# Tuning an antibody Fv against Killer suppression protein

The target is the bacterial Killer suppression protein: MEVLFATRKLQRRLNSMAELRKAYGDPMARKIALRLQQMSAARHLGDLRNLPGRWHELTGDLQDCLACDLAGPYRLIFRPTEESPPRSAGGGLDWSAVDSVTVTDIDDYH

The starting Fv, with heavy and light chains each numbered sequentially: VH: QVQLVESGGGVVQPGRSLRLSCAASGFTFSKSFMHWVRQAPGKGLEWVAVISRRSGYTRYADSVRGRFTISRDNSKNTLFLQVTSLRAEDTAVYYCAKSLKGYEGGFGYWGQGTPVTVSS VL: DIQMTQSPSTLSASVGDRVTITCRASQSVSNLLAWYQQKPGKAPKLLIYKASNLQSGVPSRFSGSGSGTEFTLTISSLQPDDFATYYCQQSKRYSTFGQGTKVDIK

In silico complex, binder last:
């Protein structure tokens, strides 16, 4: 599926393995590249739900975002590119209806 | 101690614009999600907008989407709200707020607010 | 949009009373609910987050309960400092506040 980046800085850092290693170090760079490749290869979010990486929806301040695991406590944070993506009957995101995502941040939880 | 101070409010005519500011201190501003919340005179609280730590995520209430823009300058520890095409119903005290950690949505710290009056 | 409805809109109470304020959501918000106290001319003050967690510095006479669509703020023994307006807030989908409950001196 389509993978976009929320900022020019994030796009530059995540667009090459050299920039990834420079910004995050080797273990993180490999995990980020793996997650981006999983996203690119998927037809839609539904293909990611059961893959390794604990792909899940966020709540609160990041309510329209999703996350997956990187190295250590870090996560790749992304959202559906569409502002009002389709919802399932239970009110959650319809994962099979999302075929474009925008990466918003790489962050850790405290 | 956490401190948030809003400024930039005033009396303006409908259709005009203002830029609201929130000066932050006493915490690592660049690691915090920031919000704007408003309260019309004699009315309840209305959430307006959120911005993530590095501005990669922004969201707006339906009542202001397309007219208001939230932004931040982490080098100056400052949050902004550009308010355009102002209407009488935008008359309110505007607060900036800091959420608790862990993306839980509770607003643990608030500024004292800056008043905006939109009148003809 | 998740609507939040508080009841009652106003109540009169005496010092020492047990006060209960209810907040209902139009759809489930899980435990993503906060309670605030606001006095005239002041910013709101966070009391409770995640439905039942007491914010640091808030007196233990305040408590929160509930999940899903129905939540309660309780003041076990009302004090003079507690006469204020109280708001609930959901953060499951964007953020929505209840209309407020004013607690007045009887």
């Amino acid at each position: 599926m389509e993978v976009l980046f929320a900022t020019r800085k994030l796009q530059r850092r995540l667009n090459s393995m050299a920039e990834l290693r420079k910004a995050y170090g080797d273990p993180m760079a490999r995990k980020i590249a793996l997650r981006l490749q999983q996203m690119s290869a998927a037809r839609h979010l539904g293909d990611l739900r059961n893959l390794p990486g604990r792909w899940h929806e966020l709540t609160g301040d990041l309510q329209d975002c999703l996350a997956c695991d990187l190295a250590g406590p870090y996560r790749l944070i992304f959202r559906p590119t569409e502002e009002s993506p389709p919802r399932s009957a239970g009110g959650g995101l319809d994962w099979s209806a999302v075929d474009s995502v925008t990466v918003t941040d790489i962050d850790d939880y405290h | 101690q956490v401190q948030l101070v809003e400024s930039g409010g005033g009396v303006v005519q409908p259709g005009r614009s203002l830029r609201l500011s929130c000066a932050a201190s006493g915490f690592t501003f660049s690691k915090s999600f920031m919000h704007w919340v408003r309260q019309a005179p004699g009315k309840g609280l209305e959430w307006v907008a959120v911005i993530s730590r590095r501005s990669g995520y922004t969201r707006y209430a339906d009542s202001v989407r397309g007219r208001f823009t939230i932004s931040r300058d982490n080098s100056k520890n400052t949050l902004f709200l550009q308010v355009t095409s102002l209407r009488a119903e935008d008359t309110a005290v505007y607060y900036c707020a800091k959420s608790l950690k862990g993306y839980e949505g509770g607003f643990g710290y608030w500024g004292q607010g800056t008043p905006v009056t939109v009148s003809s | 949009d998740i609507q939040m409805t508080q009841s009652p809109s106003t109540l009169s109470a005496s010092v020492g009373d047990r006060v209960t304020i209810t907040c209902r959501a139009s759809q489930s918000v899980s435990n993503l609910l906060a309670w605030y106290q606001q006095k005239p001319g002041k910013a709101p003050k966070l009391l409770i987050y995640k439905a039942s967690n007491l914010q640091s510095g808030v007196p233990s006479r305040f408590s929160g309960s509930g999940s899903g669509t129905e939540f309660t703020l309780t003041i076990s023994s009302l004090q003079p400092d507690d006469f204020a307006t109280y708001y609930c807030q959901q953060s499951k989908r964007y953020s929505t506040f209840g209309q407020g409950t004013k607690v007045d001196i009887k």

Every structure and outcome here comes from computational prediction rather than measurement.

## Round 1: heavy Y103F

Is heavy Y103F predicted to be better, worse or a tie against the starting design? Worse.

Heavy Y103, in CDR-H3, rests against target L62 and Y109 and shares a backbone hydrogen bond with target D61. Phenylalanine removes only the hydroxyl, yet the variant cannot be placed reliably, so contacts cannot explain the loss. The starting design remains the incumbent, our best so far.

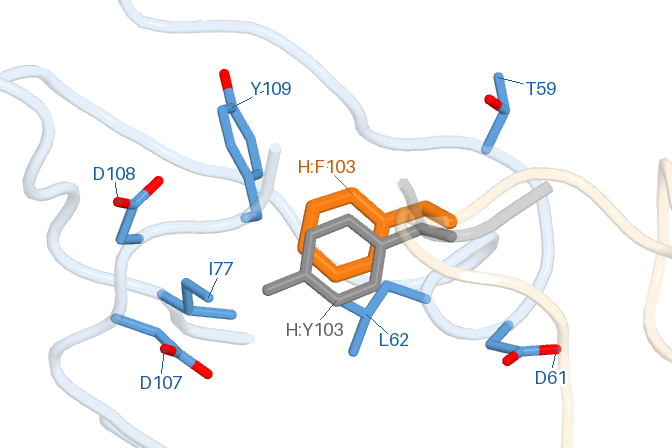
Heavy Y103F near target D61, L62 and Y109, with the old side chain gray, the new one orange and target residues blue. These views use one predicted model apiece and draw its polar contacts as dashes; the text counts only contacts that most of the models share.

## Round 2: heavy Y103W

Is heavy Y103W an upgrade over the incumbent? No, it is a predicted downgrade.

Tryptophan offers target L62 and Y109 a larger ring system than tyrosine does. Again no trustworthy binding geometry emerges, leaving the cause open, and tyrosine stays.

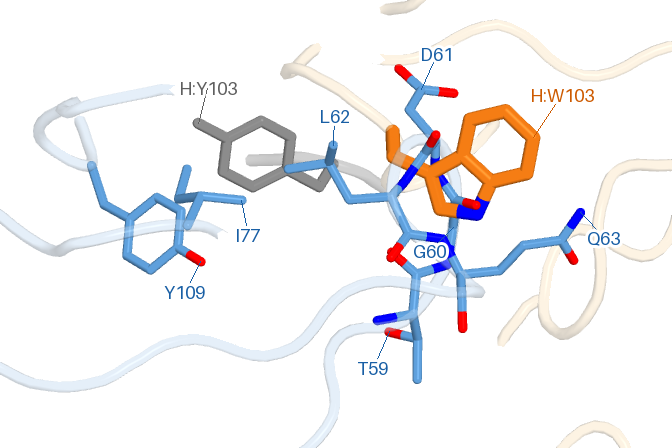
Heavy Y103W laid onto the earlier design's pose, beside target D61, L62 and Y109.

## Round 3: heavy F33H

Is heavy F33H expected to increase affinity? Yes, a large increase is expected.

At this CDR-H1 position, both rings lie against target D61 and L62, so the contacts alone do not explain the gain. Plausibly, histidine keeps a flat face for the leucine while giving the charged aspartate a more polar neighbour. The substitution is carried forward.

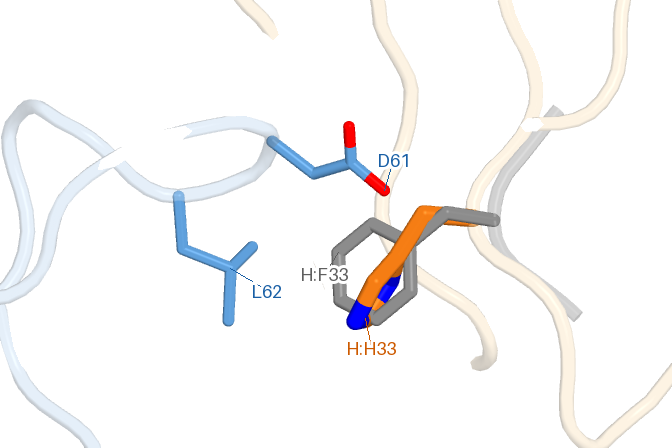
Heavy F33H with target D61 and L62.

## Round 4: heavy R54F

What does heavy R54F do to complex formation? It is predicted to disfavour it.

In the incumbent, heavy R54 of CDR-H2 forms salt bridges with target D105 and D107 and a hydrogen bond to the backbone of target I106. Phenylalanine only grazes target T7 and D105. A ring with no hydrogen-bond donor probably has little to offer this acidic patch, and arginine stays.

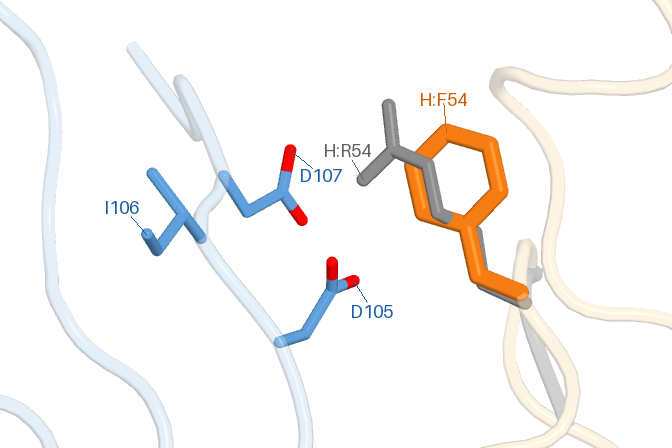
Heavy R54F with target D105, I106 and D107.

## Round 5: light Y94P

In short, what is the expected effect of light Y94P on binding? Essentially none.

Light Y94, in CDR-L3, leans on target Q63 and hydrogen-bonds to target D64. Proline keeps only the first contact, while heavy Y57 trades its hold on target D64 for a bond to the backbone of target Q63. The bonds to that aspartate seem replaceable, but a tie leaves the incumbent in place.

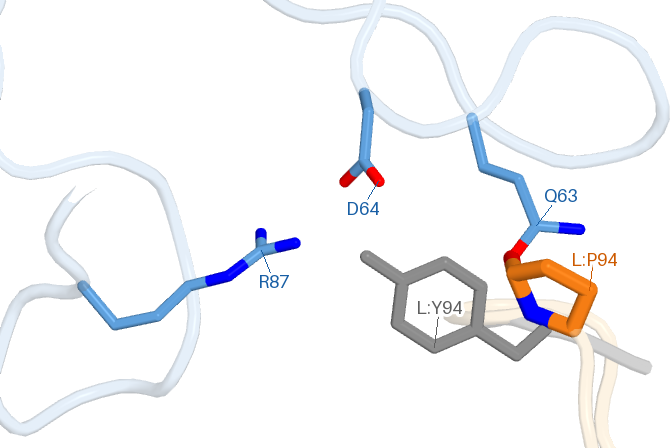
Light Y94P with target Q63, D64 and R87.

## Round 6: heavy Y103L and light Y94K

Are heavy Y103L and light Y94K together better, worse or a tie? The prediction is better.

In the incumbent, heavy Y103 contacts only target Y109. Leucine nestles among target L58, L62 and Y109, a good chemical match for a branched hydrophobic side chain, and its backbone bonds to target T59. Light K94 gives up tyrosine's bond to target D64, stays against target Q63 and adds a backbone hydrogen bond to it. Both substitutions are kept, though neither can be credited alone.

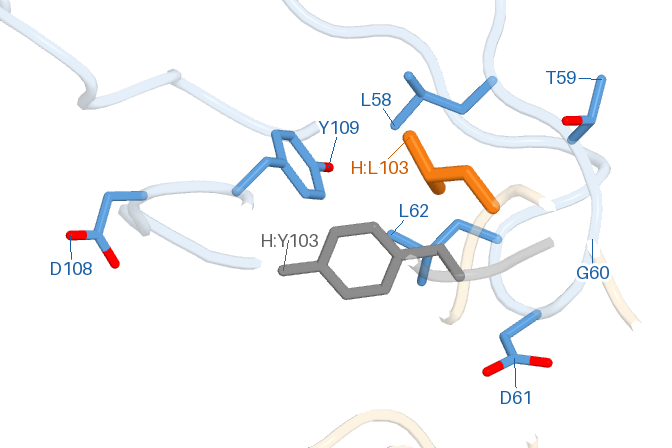
Heavy Y103L with target L58, T59, L62 and Y109.

## Round 7: heavy L103W

Would heavy L103W be an upgrade for binding? No, it is predicted to be a steep downgrade.

Tryptophan still meets target Y109 but loses leucine's packing with target L58 and L62 and the backbone bond to target T59. The broad, rigid ring probably fits this hydrophobic cluster poorly. Leucine stays.

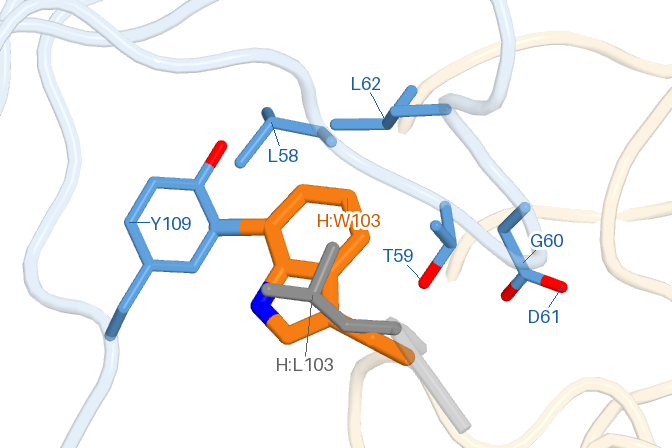
Heavy L103W with target L58, T59, L62 and Y109.

## Round 8: heavy H35L

Should we expect heavy H35L to raise affinity? No, a large decrease is expected.

Heavy H35, in CDR-H1, touches target D61 and hydrogen-bonds to it. The leucine variant yields no dependable pose. Its side chain cannot make that bond, so a reasonable inference is that the aspartate needs a polar partner here. Histidine is retained.

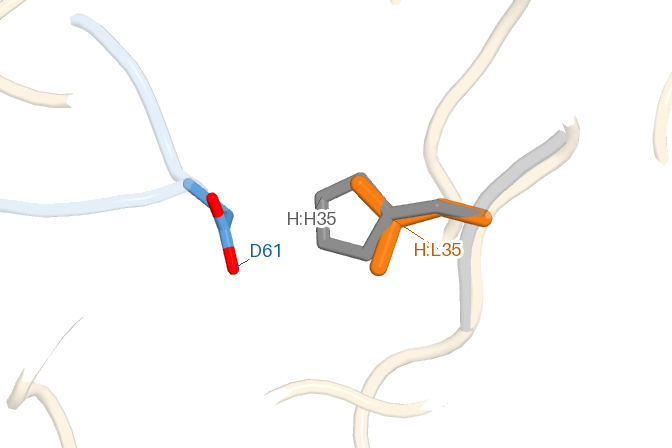
Heavy H35L with target D61.

## Round 9: light R93L

How does light R93L affect complex formation? It is predicted to leave it about the same.

Light R93, in CDR-L3, bonds to the backbone of target G91 but also presses against target R87, another positive charge. Leucine merely brushes these residues and target Q63 and D64. Losing a bond and relieving a repulsion may cancel out. The incumbent keeps its arginine.

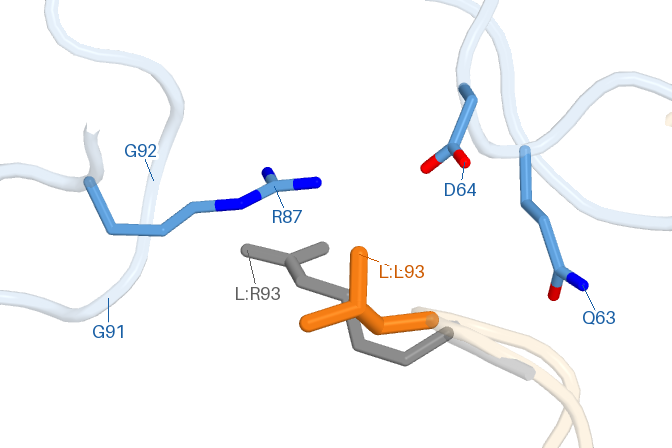
Light R93L with target Q63, D64, R87 and G91.

## Round 10: heavy Y57N and light K94Y

Briefly, what should heavy Y57N with light K94Y do to binding? The pair is expected to diminish it sharply.

Heavy Y57, in CDR-H2, spans target L62, C65, R79 and T104, while light K94 holds target Q63. The double variant has no reliable placement. Asparagine may be too small to cover tyrosine's surface, but the two effects cannot be separated. Neither substitution is kept.

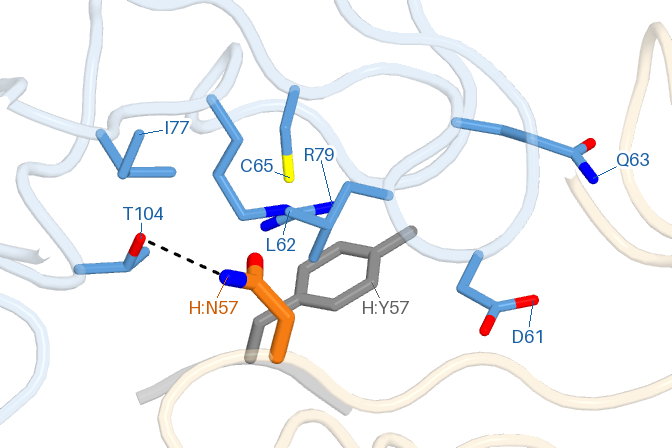
Heavy Y57N with target L62, C65, R79 and T104.

## Round 11: heavy G56D

Does heavy G56D come out better, worse or tied? Far worse, by prediction.

Heavy G56, in CDR-H2, lies just within reach of target A6, T7 and T104. Aspartate pushes against target A6 and T104, neither of which offsets its charge. Meanwhile heavy Y57 loses target R79 and T104, and heavy R54 loses its salt bridge to target D107. The added side chain seems to disturb the loop's seating, and glycine stays.

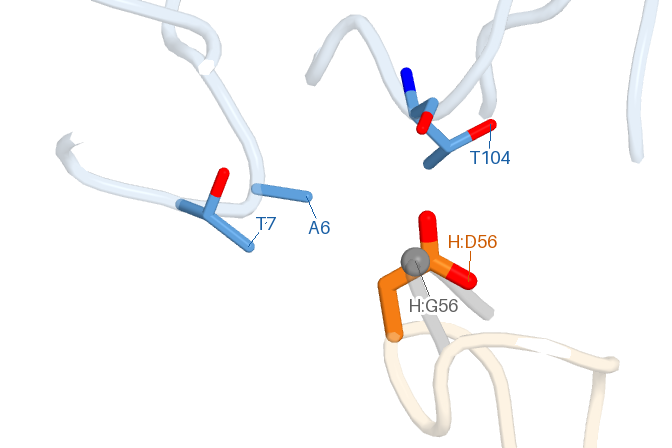
Heavy G56D with target A6, T7 and T104.

## Round 12: heavy H33F

Is heavy H33F an upgrade on the incumbent? No, the modelled result is a downgrade.

Phenylalanine covers target D61 and L62 just as histidine does. This reversal agrees with round 3, now in a different background, and supports the idea that a polar ring suits the aspartate. Histidine stays.

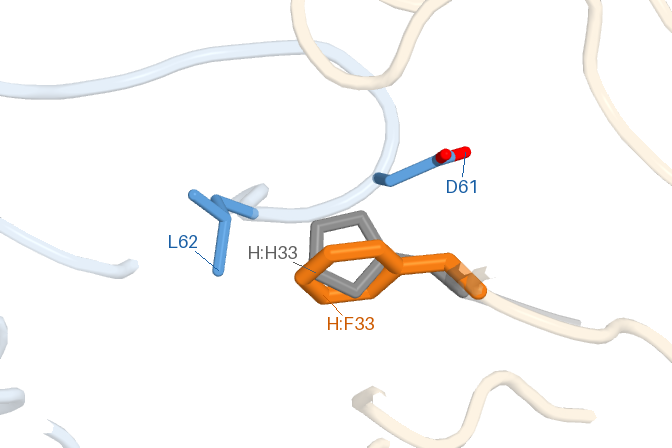
Heavy H33F with target D61 and L62.

## Round 13: heavy Y57W

Is heavy Y57W expected to strengthen binding? No, a large drop in affinity is expected.

Tryptophan keeps tyrosine's contacts with target L62, C65, R79 and T104 and adds target D61 and Q63. However, heavy R54 loses its packing against target D105 and its salt bridge to target D107. The extra bulk may shift CDR-H2, so touching more need not mean fitting better. Tyrosine stays.

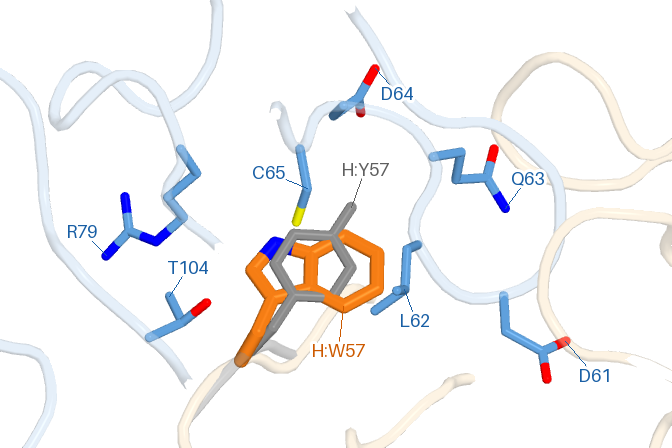
Heavy Y57W with target D61, L62, Q63, C65, R79 and T104.

## Round 14: heavy R54N

What happens to complex formation with heavy R54N? It is predicted to be favoured.

Asparagine surrenders arginine's salt bridges to target D105 and D107 and bonds to the backbone of target T104. Next door, heavy R53 gains a salt bridge to target D105 and a bond to the backbone of target I106. A small polar residue may let that neighbour serve the acidic patch while adding a bond that phenylalanine could not. This becomes the incumbent.

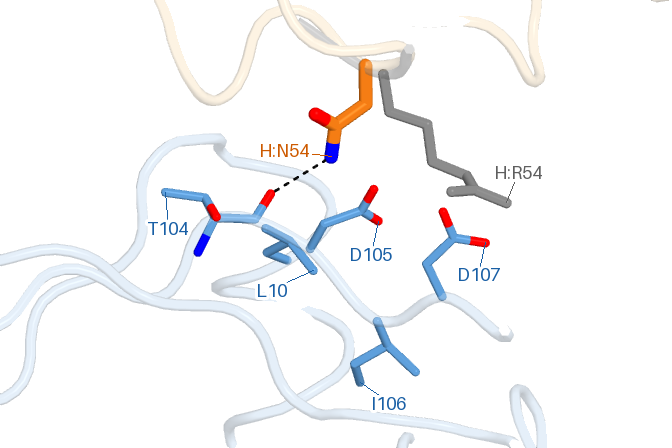
Heavy R54N with target T104, D105, I106 and D107.

## Round 15: heavy Y57T

How should heavy Y57T affect binding? It is expected to diminish it.

Threonine still touches target L62 and R79 and hydrogen-bonds to the latter, but loses target C65, T104 and the bond to the Q63 backbone. Target D61 also loses heavy H33 and S99 as partners, though it gains heavy W47. Threonine is probably too short to replace the ring, and it is dropped.

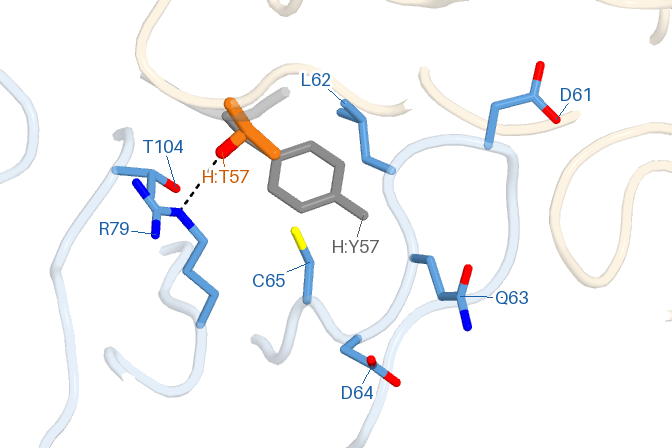
Heavy Y57T with target L62, Q63, C65, R79 and T104.

## Round 16: heavy R53Y

Better, worse or a tie for heavy R53Y? The prediction is far worse.

Heavy R53, in CDR-H2, forms salt bridges with target D105 and D107 and bonds to the backbone of target I106. Tyrosine touches and hydrogen-bonds to target D105 only. With heavy N54 also neutral, the acidic pair is left without a salt bridge, which likely explains the fall. Arginine stays.

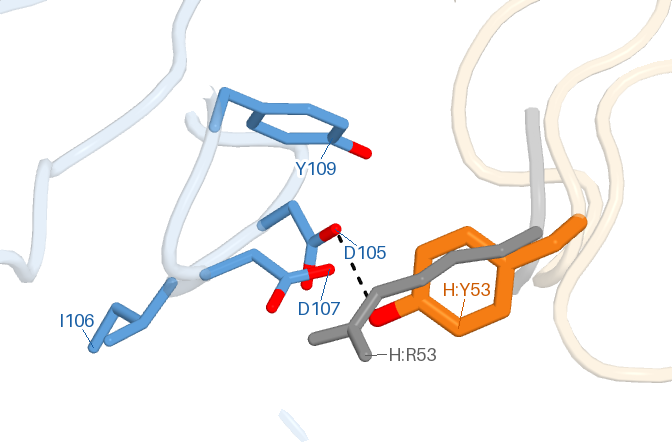
Heavy R53Y with target D105, I106 and D107.

## Round 17: heavy N54R and heavy G102K

Do heavy N54R and heavy G102K add up to an upgrade? No, they are predicted to be a sideways move.

Heavy R54 exchanges asparagine's bond to target T104 for a salt bridge to target D105, but sits near the like-charged target R13. In CDR-H3, heavy K102 keeps glycine's backbone bond to target D61, adds a salt bridge to target D107 and rests on target Y109. Gains and costs may balance, though neither substitution is isolated here. The incumbent stands.

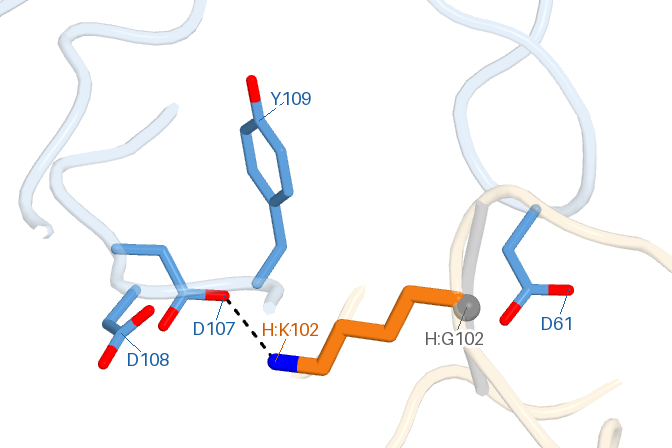
Heavy G102K with target D61, D107 and Y109.

## What this target wants from a binder

The best design overall comes from round 14 and carries heavy F33H, R54N and Y103L with light Y94K: VH: QVQLVESGGGVVQPGRSLRLSCAASGFTFSKSHMHWVRQAPGKGLEWVAVISRNSGYTRYADSVRGRFTISRDNSKNTLFLQVTSLRAEDTAVYYCAKSLKGLEGGFGYWGQGTPVTVSS VL: DIQMTQSPSTLSASVGDRVTITCRASQSVSNLLAWYQQKPGKAPKLLIYKASNLQSGVPSRFSGSGSGTEFTLTISSLQPDDFATYYCQQSKRKSTFGQGTKVDIK

It is predicted to bind far better than the starting design, and its interface is modelled with confidence.

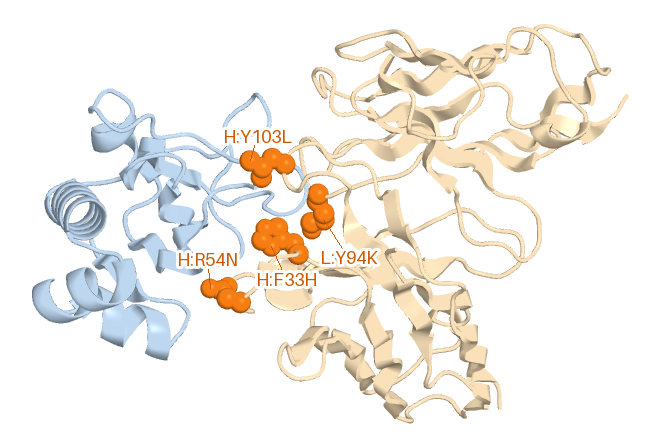
The whole final complex, with the target pale blue, the binder pale orange and side chains that differ from the start as orange spheres.

The predictions favour polar partners around target D61: histidines at heavy 33 and 35, backed by hydrogen bonds from heavy S99 and the backbone of heavy G102. Nearby, the hydrophobic cluster of target L58, L62 and Y109 appears to suit leucine at heavy 103, although its advantage over tyrosine is seen only alongside light Y94K.

In CDR-H2, they favour arginine at heavy 53 for target D105 and D107, a small hydrogen-bonding asparagine at heavy 54, glycine at heavy 56, and tyrosine at heavy 57 to span target L62, C65, R79 and T104. The light chain holds target G60 and Q63 largely through its backbone, which may explain why light 93 and 94 tolerate some change.

They argue against tryptophan at heavy 57 or 103, a short side chain at heavy 57 and aspartate at heavy 56. They also disfavour nonpolar replacements at heavy 33, 35 and 54, and leaving target D105 and D107 without a positively charged partner.